Engineer: The target is the cobalamin biosynthesis protein CbiX from Bacillota, possibly just one domain of it: MKEGIILLGHGSRREEANQEIHQMAKNIQERNPEGLYEVGFLSFGEPNIGDAAKRLIKKGVEKIIVMPMFLVTGNHIKRDIPSRLMMLKTTHPDVVFVLAKHFGPHPGILDIVEDRIKEAQAL

The starting nanobody, numbered sequentially along its chain, is: QVQLVEYGGGSVQAGGYLRLSCVASGSINSNYIMGWYRQAPGKERELVASILSNGGANYADSVKGRFTISRDNAKNTVYLQMNSLKPEDTAVYYCAAFHIRNFNYEYWGQGTQVTVSS

Predicted structure:
Amino acid sequence: MKEGIILLGHGSRREEANQEIHQMAKNIQERNPEGLYEVGFLSFGEPNIGDAAKRLIKKGVEKIIVMPMFLVTGNHIKRDIPSRLMMLKTTHPDVVFVLAKHFGPHPGILDIVEDRIKEAQAL
Amino acid sequence: QVQLVEYGGGSVQAGGYLRLSCVASGSINSNYIMGWYRQAPGKERELVASILSNGGANYADSVKGRFTISRDNAKNTVYLQMNSLKPEDTAVYYCAAFHIRNFNYEYWGQGTQVTVSS
Repeated sequence: MKEGIILLGHGSRREEANQEIHQMAKNIQERNPEGLYEVGFLSFGEPNIGDAAKRLIKKGVEKIIVMPMFLVTGNHIKRDIPSRLMMLKTTHPDVVFVLAKHFGPHPGILDIVEDRIKEAQAL
Repeated sequence: QVQLVEYGGGSVQAGGYLRLSCVASGSINSNYIMGWYRQAPGKERELVASILSNGGANYADSVKGRFTISRDNAKNTVYLQMNSLKPEDTAVYYCAAFHIRNFNYEYWGQGTQVTVSS
């Protein structure tokens, strides 16, 4: 089953904020050259999650993993993303949609926290 | 196995109200988003409203302010209160449930007719 991944950001009217999500997508694509990655946004920013899904489907993707680029839980995790996926499943019934967990208190995030604190302590 | 059964459809004049209910049997739990879809003759099925087990709800723009979705987890029942009904709301209404982590796990009711006359 051909898989694609949507790295899903909240989205901002300020495109500079959205570029961090795009940069992360570029970086993970470089780590996994054969992977199919798209960026998507819930609110402001391009592409929106629907357009990101369409791009992957045009590439022959049959399973879409949505990765919320969110640190903590909230209304987007609990309400908005599941509702949008319900709508996308209605539009694309032959595609499997899977929602990954957000970052949360993952050990890798804690490593980042410690690194950033250490950098600040050295100032 | 999960079965969904809709109740509460019928005929009503424009401006009226109806309350739909969807009773789930089997193992529907907090890992499912539930909702209502509708399909008018010759049109595609569209999402009307959805609700998570924690009460988080979302609505189609065409029904915001008129329809309210609610969920009673103890009874495994989802409700759709439909107020200020318009002829454009005429459709078969389907209850649906999707697993929030894998939307390939989906369940549908048989549908209930709602008819709104001028």

Where does it sit?

Analyst: Against the target's helical stretch from K78 to T90 and the neighbouring strand from V96 to L99. The nanobody's CDR1, CDR2 and framework residues Y37 and L47 face the helical part, while CDR3 reaches the strand. The structures and binding effects here are all model predictions, and experiments might disagree. Each design is compared with the best so far, the reference.

Engineer: What does N58S do? The binder's N58, in CDR2, rests against target S83.

Analyst: Predicted binding is improved, and this becomes the reference. The smaller serine only grazes target R79 and S83, so these contacts don't explain the gain.

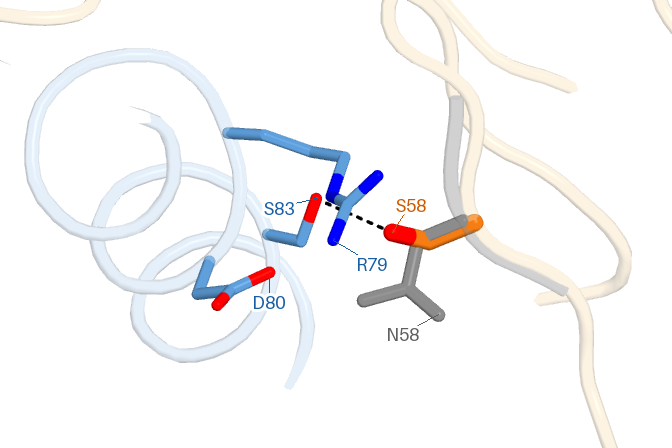
N58S near target R79, D80 and S83, with the old side chain gray, the new one orange and target residues blue. These views use one predicted model apiece and draw its polar contacts as dashes; some don't hold up in repeat predictions, and the text doesn't count them.

Engineer: And L52W? That CDR2 leucine lies against target R79 and P82.

Analyst: It scores below the reference, so leucine stays. Tryptophan trades both contacts for one with target K78, perhaps because its ring is too bulky for the leucine's spot.

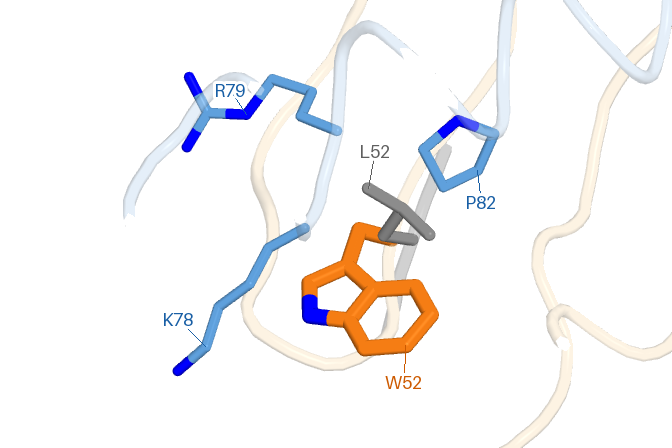
L52W with target K78, R79 and P82.

Engineer: Take S50D, S58H and F98Y together. In CDR2, S50 hydrogen-bonds to target S83 and touches M86, while S58 brushes R79 and S83. In CDR3, F98 packs against target M86 and K89.

Analyst: That design is much less likely to bind, by the model, and has no reliable placement. Putting a charge beside the target's greasy methionine could be costly, but no single swap can be blamed.

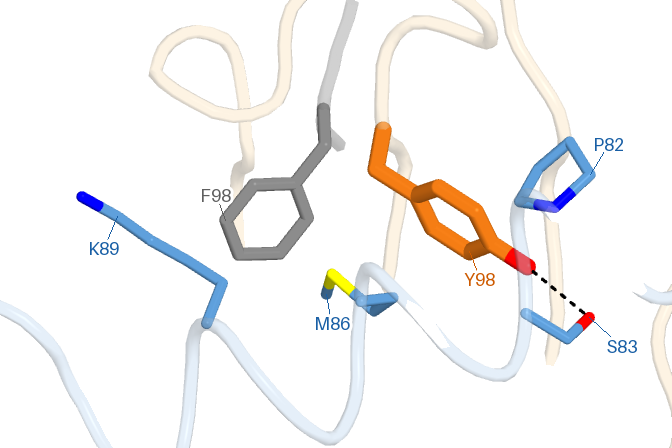
F98Y with target P82, S83, M86 and K89.

Engineer: What about A57V, F98L and E106Y? A57 in CDR2 just reaches target R79, F98 covers M86 and K89, and E106 in CDR3 skims K89.

Analyst: Predicted affinity decreases sharply. The arrangement of the complex is uncertain, so there are no contacts to interpret, and the reference holds.

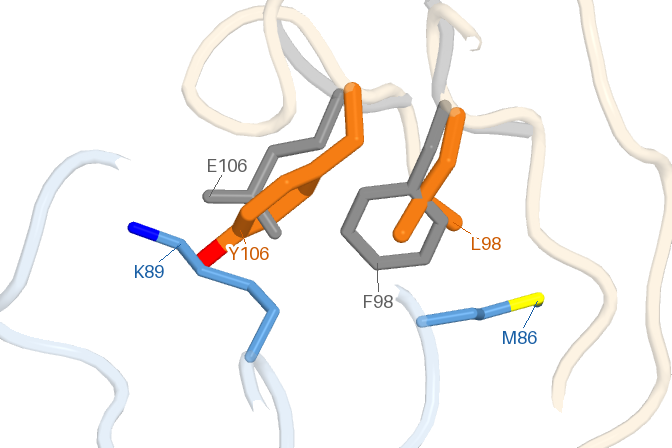
F98L and E106Y with target M86 and K89.

Engineer: Suppose E106, with its light touch on target K89, takes the swap E106Q alone.

Analyst: That is expected to help greatly, and it is carried forward. Glutamine still hardly meets K89, and the binder's L52 loses its contact with target P82. The contacts don't account for the improvement from removing this negative charge.

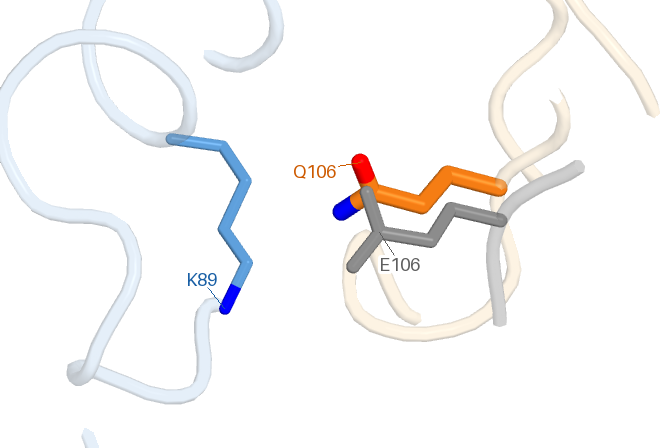
E106Q with target K89.

Engineer: How do S50Y, N54D and R101L fare? S50 touches target M86, and N54 in CDR2 has no steady partner. R101 in CDR3 pairs backbones with target L99, makes another hydrogen bond to that backbone, and leans on the like-charged K101.

Analyst: They score far below the reference, with no dependable pose. Tyrosine may crowd the interface, or leucine may miss arginine's hydrogen bonding, but this design can't separate the effects.

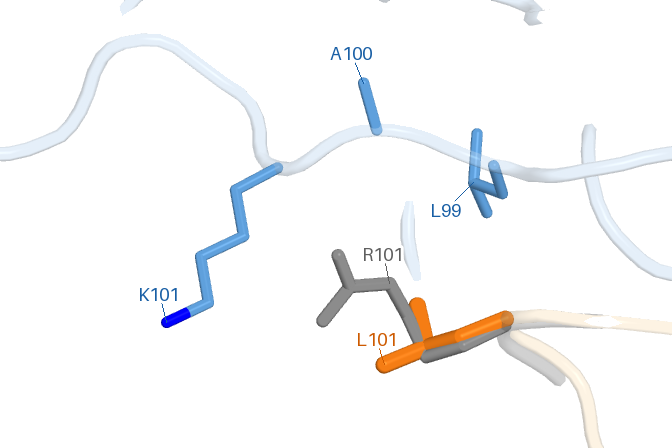
R101L with target L99, A100 and K101.

Engineer: And F98L by itself, replacing the ring that lies on target M86 and K89?

Analyst: Predicted binding is greatly reduced. Leucine keeps M86 but loses K89, and the binder's Y37 loses its hydrogen bond to the M86 backbone. The broad ring probably spans both side chains and helps seat the framework. This swap may also have contributed to the earlier triple's drop.

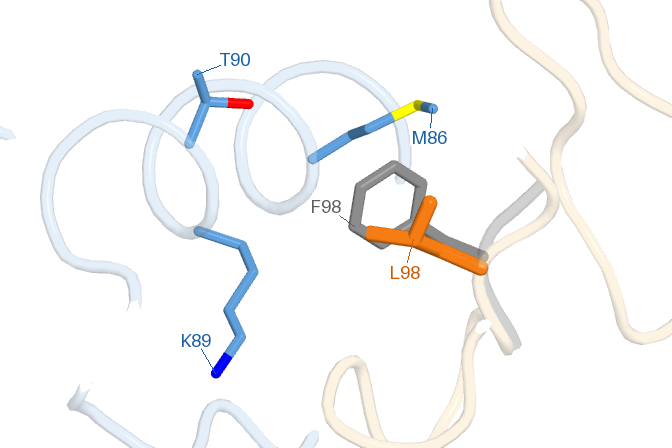
F98L with target M86, K89 and T90.

Engineer: Consider N54D, S58N and N104D. N54 has no lasting contact, and S58 now hydrogen-bonds to target D80. N104 in CDR3 hydrogen-bonds to target K89 and rests on V96.

Analyst: Predicted affinity increases, and all three enter the reference. D54 forms a salt bridge with target K78, and D104 forms one with K89 while keeping V96. The restored N58 bonds to D80 and packs against R79 and S83. The binder's S50 also regains its bond to S83, and L52 meets K78. Pairing acids with lysines plausibly helps, though the credit belongs to the set.

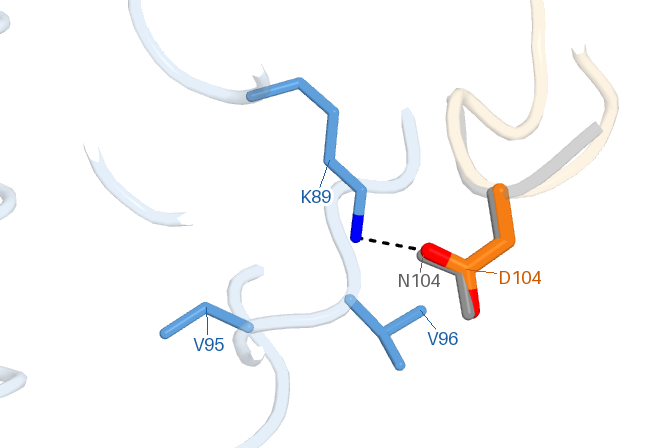
N104D with target K89, V95 and V96.

Engineer: Would A57E complement target R79? The backbone of A57 now hydrogen-bonds to it.

Analyst: It is expected to hurt badly. No salt bridge appears, the backbone bond goes, and the binder's L52 comes off R79. The longer side chain may disturb how CDR2 sits, despite its opposite charge.

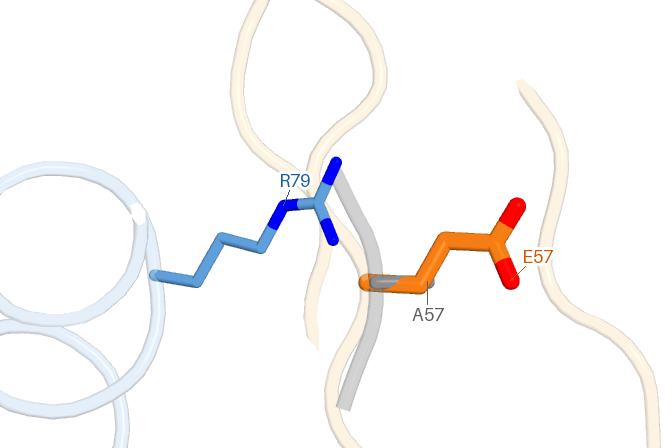
A57E with target R79.

Engineer: What happens with N31D, D54N and D104N? N31 in CDR1 has no steady contact. D54 pairs with target K78, and D104 pairs with K89 and touches V96.

Analyst: The design scores well below the reference. Both salt bridges vanish: N54 hardly reaches K78, while N104 keeps a hydrogen bond to K89 and its V96 contact. D31 finds no partner. The lost charge pairs are suspects, but so is the added acid.

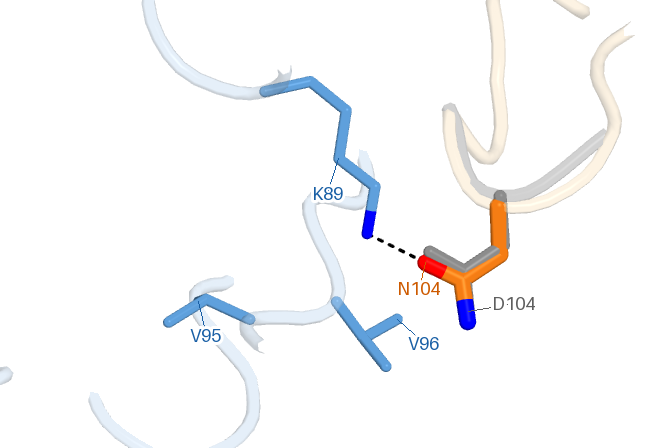
D104N with target K89, V95 and V96.

Engineer: Then D104N alone, at that same contact with target K89 and V96?

Analyst: Predicted binding is essentially unchanged, and the reference keeps D104. Asparagine hydrogen-bonds to K89 and still touches V96, although the binder's A57 loses its bond to R79. A neutral polar partner seems sufficient here. That points to D54N, N31D or the combination as the cause of the previous drop.

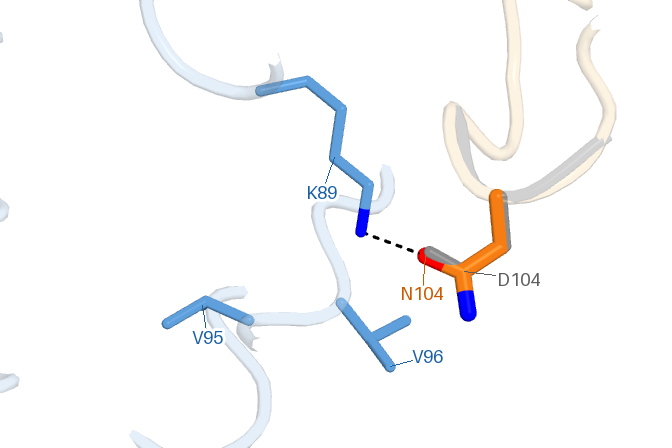
D104N on its own, with target K89, V95 and V96.

Engineer: And D104Y, putting a ring in place of the acid beside target K89 and V96?

Analyst: By the model, it is far less likely to bind. Tyrosine keeps V96 but makes no bond to K89. CDR2 suffers too, as D54, A57 and N58 lose their polar links to target K78, R79 and D80. Since aspartate and asparagine both serve, this position seems to need a small polar side chain.

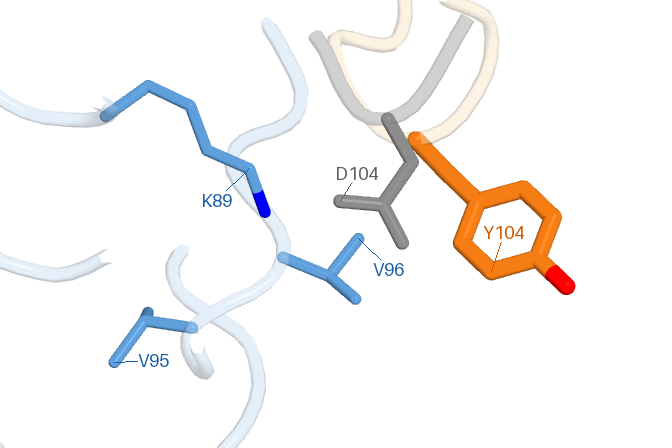
D104Y with target K89, V95 and V96.

Engineer: What about R101G? The arginine bonds to the backbone of target L99 and lies against K101, positive next to positive.

Analyst: Predicted affinity falls steeply. Glycine keeps the backbone pairing but loses the additional hydrogen bond and the K101 contact, and CDR2 loses links to target K78 and R79. Arginine's contacts apparently outweigh any repulsion, and glycine may also loosen the loop.

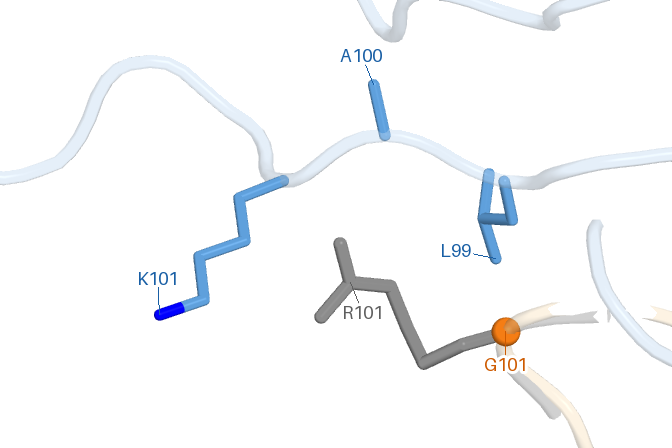
R101G with target L99, A100 and K101.

Engineer: Take N58Q, I100V and F103W. N58 engages target R79, D80 and S83. In CDR3, I100 grazes target P82 and L99, while F103 nestles among P82, L85, M86, K89 and F97, pairing backbones with F97.

Analyst: Together they are expected to hurt severely, and no trustworthy pose emerges. Tryptophan might overfill that pocket, but the other two swaps could be responsible.

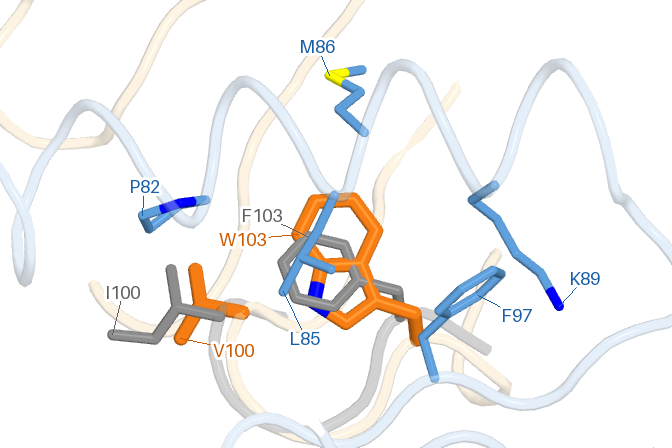
F103W and I100V with target P82, L85, M86, K89 and F97.

Engineer: How about G35V, S50K and F98I? G35, at the end of CDR1, just brushes target M86. S50 touches M86 and bonds to S83, and F98 covers M86 and K89.

Analyst: Predicted binding is much reduced. All three new residues contact M86, and K50 keeps the S83 bond. But I98 misses K89, and the binder's Y37 loses its packing on M86 and its hydrogen bonds to M86 and T90. This resembles F98L, so the missing ring may matter, as may crowding from valine and lysine.

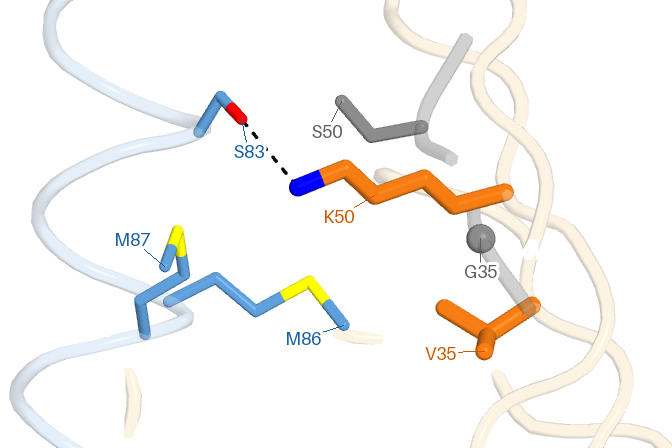
S50K and G35V with target S83, M86 and M87.

Engineer: And M34F? That CDR1 methionine has only a marginal contact with target M86.

Analyst: It scores about level with the reference, which stays as it is. Phenylalanine is just as marginal, probably because this side chain points into the nanobody.

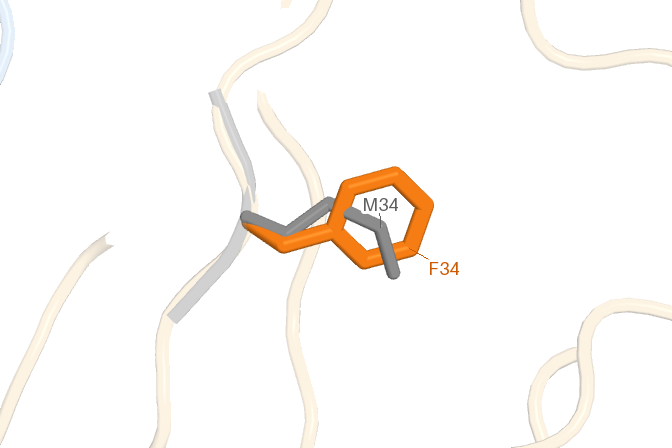
M34F, with no target residue close enough to draw.

Engineer: Which design comes out best overall?

Analyst: The one with N54D, N104D and E106Q, and position 58 back at asparagine. It scores far above the start, with a confidently predicted interface: QVQLVEYGGGSVQAGGYLRLSCVASGSINSNYIMGWYRQAPGKERELVASILSDGGANYADSVKGRFTISRDNAKNTVYLQMNSLKPEDTAVYYCAAFHIRNFDYQYWGQGTQVTVSS

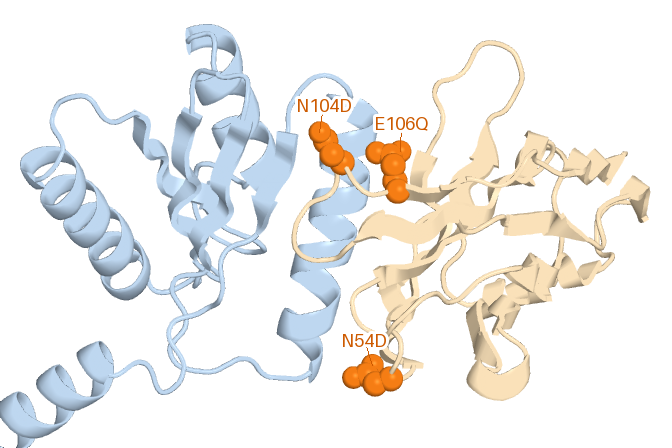
The whole final complex, with the target pale blue, the binder pale orange and side chains that differ from the start as orange spheres.

Engineer: So what does this target want from a binder?

Analyst: The predictions favor hydrophobic cover around target M86, supplied by the binder's I33, Y37, L47, F98 and F103. Phenylalanine at 98 reaches target K89 where leucine and isoleucine don't, and Y37 adds hydrogen bonds to M86 and T90. Along the target's strand, they favor backbone pairing from binder positions 101 and 103, with arginine kept at 101.

Around that core, they favor a small polar partner for target K89 at 104, either aspartate or asparagine, and glutamine over glutamate at 106. In CDR2, the best design has aspartate at 54 facing target K78, though its benefit isn't isolated, and serine at 50 and asparagine at 58 bonding to S83 and D80.

The swaps to avoid are tryptophan at 52, glutamate at 57, leucine at 98, glycine at 101 and tyrosine at 104. Several of these also cost contacts elsewhere, so the predictions favor side chains that fit without unsettling the rest of the interface.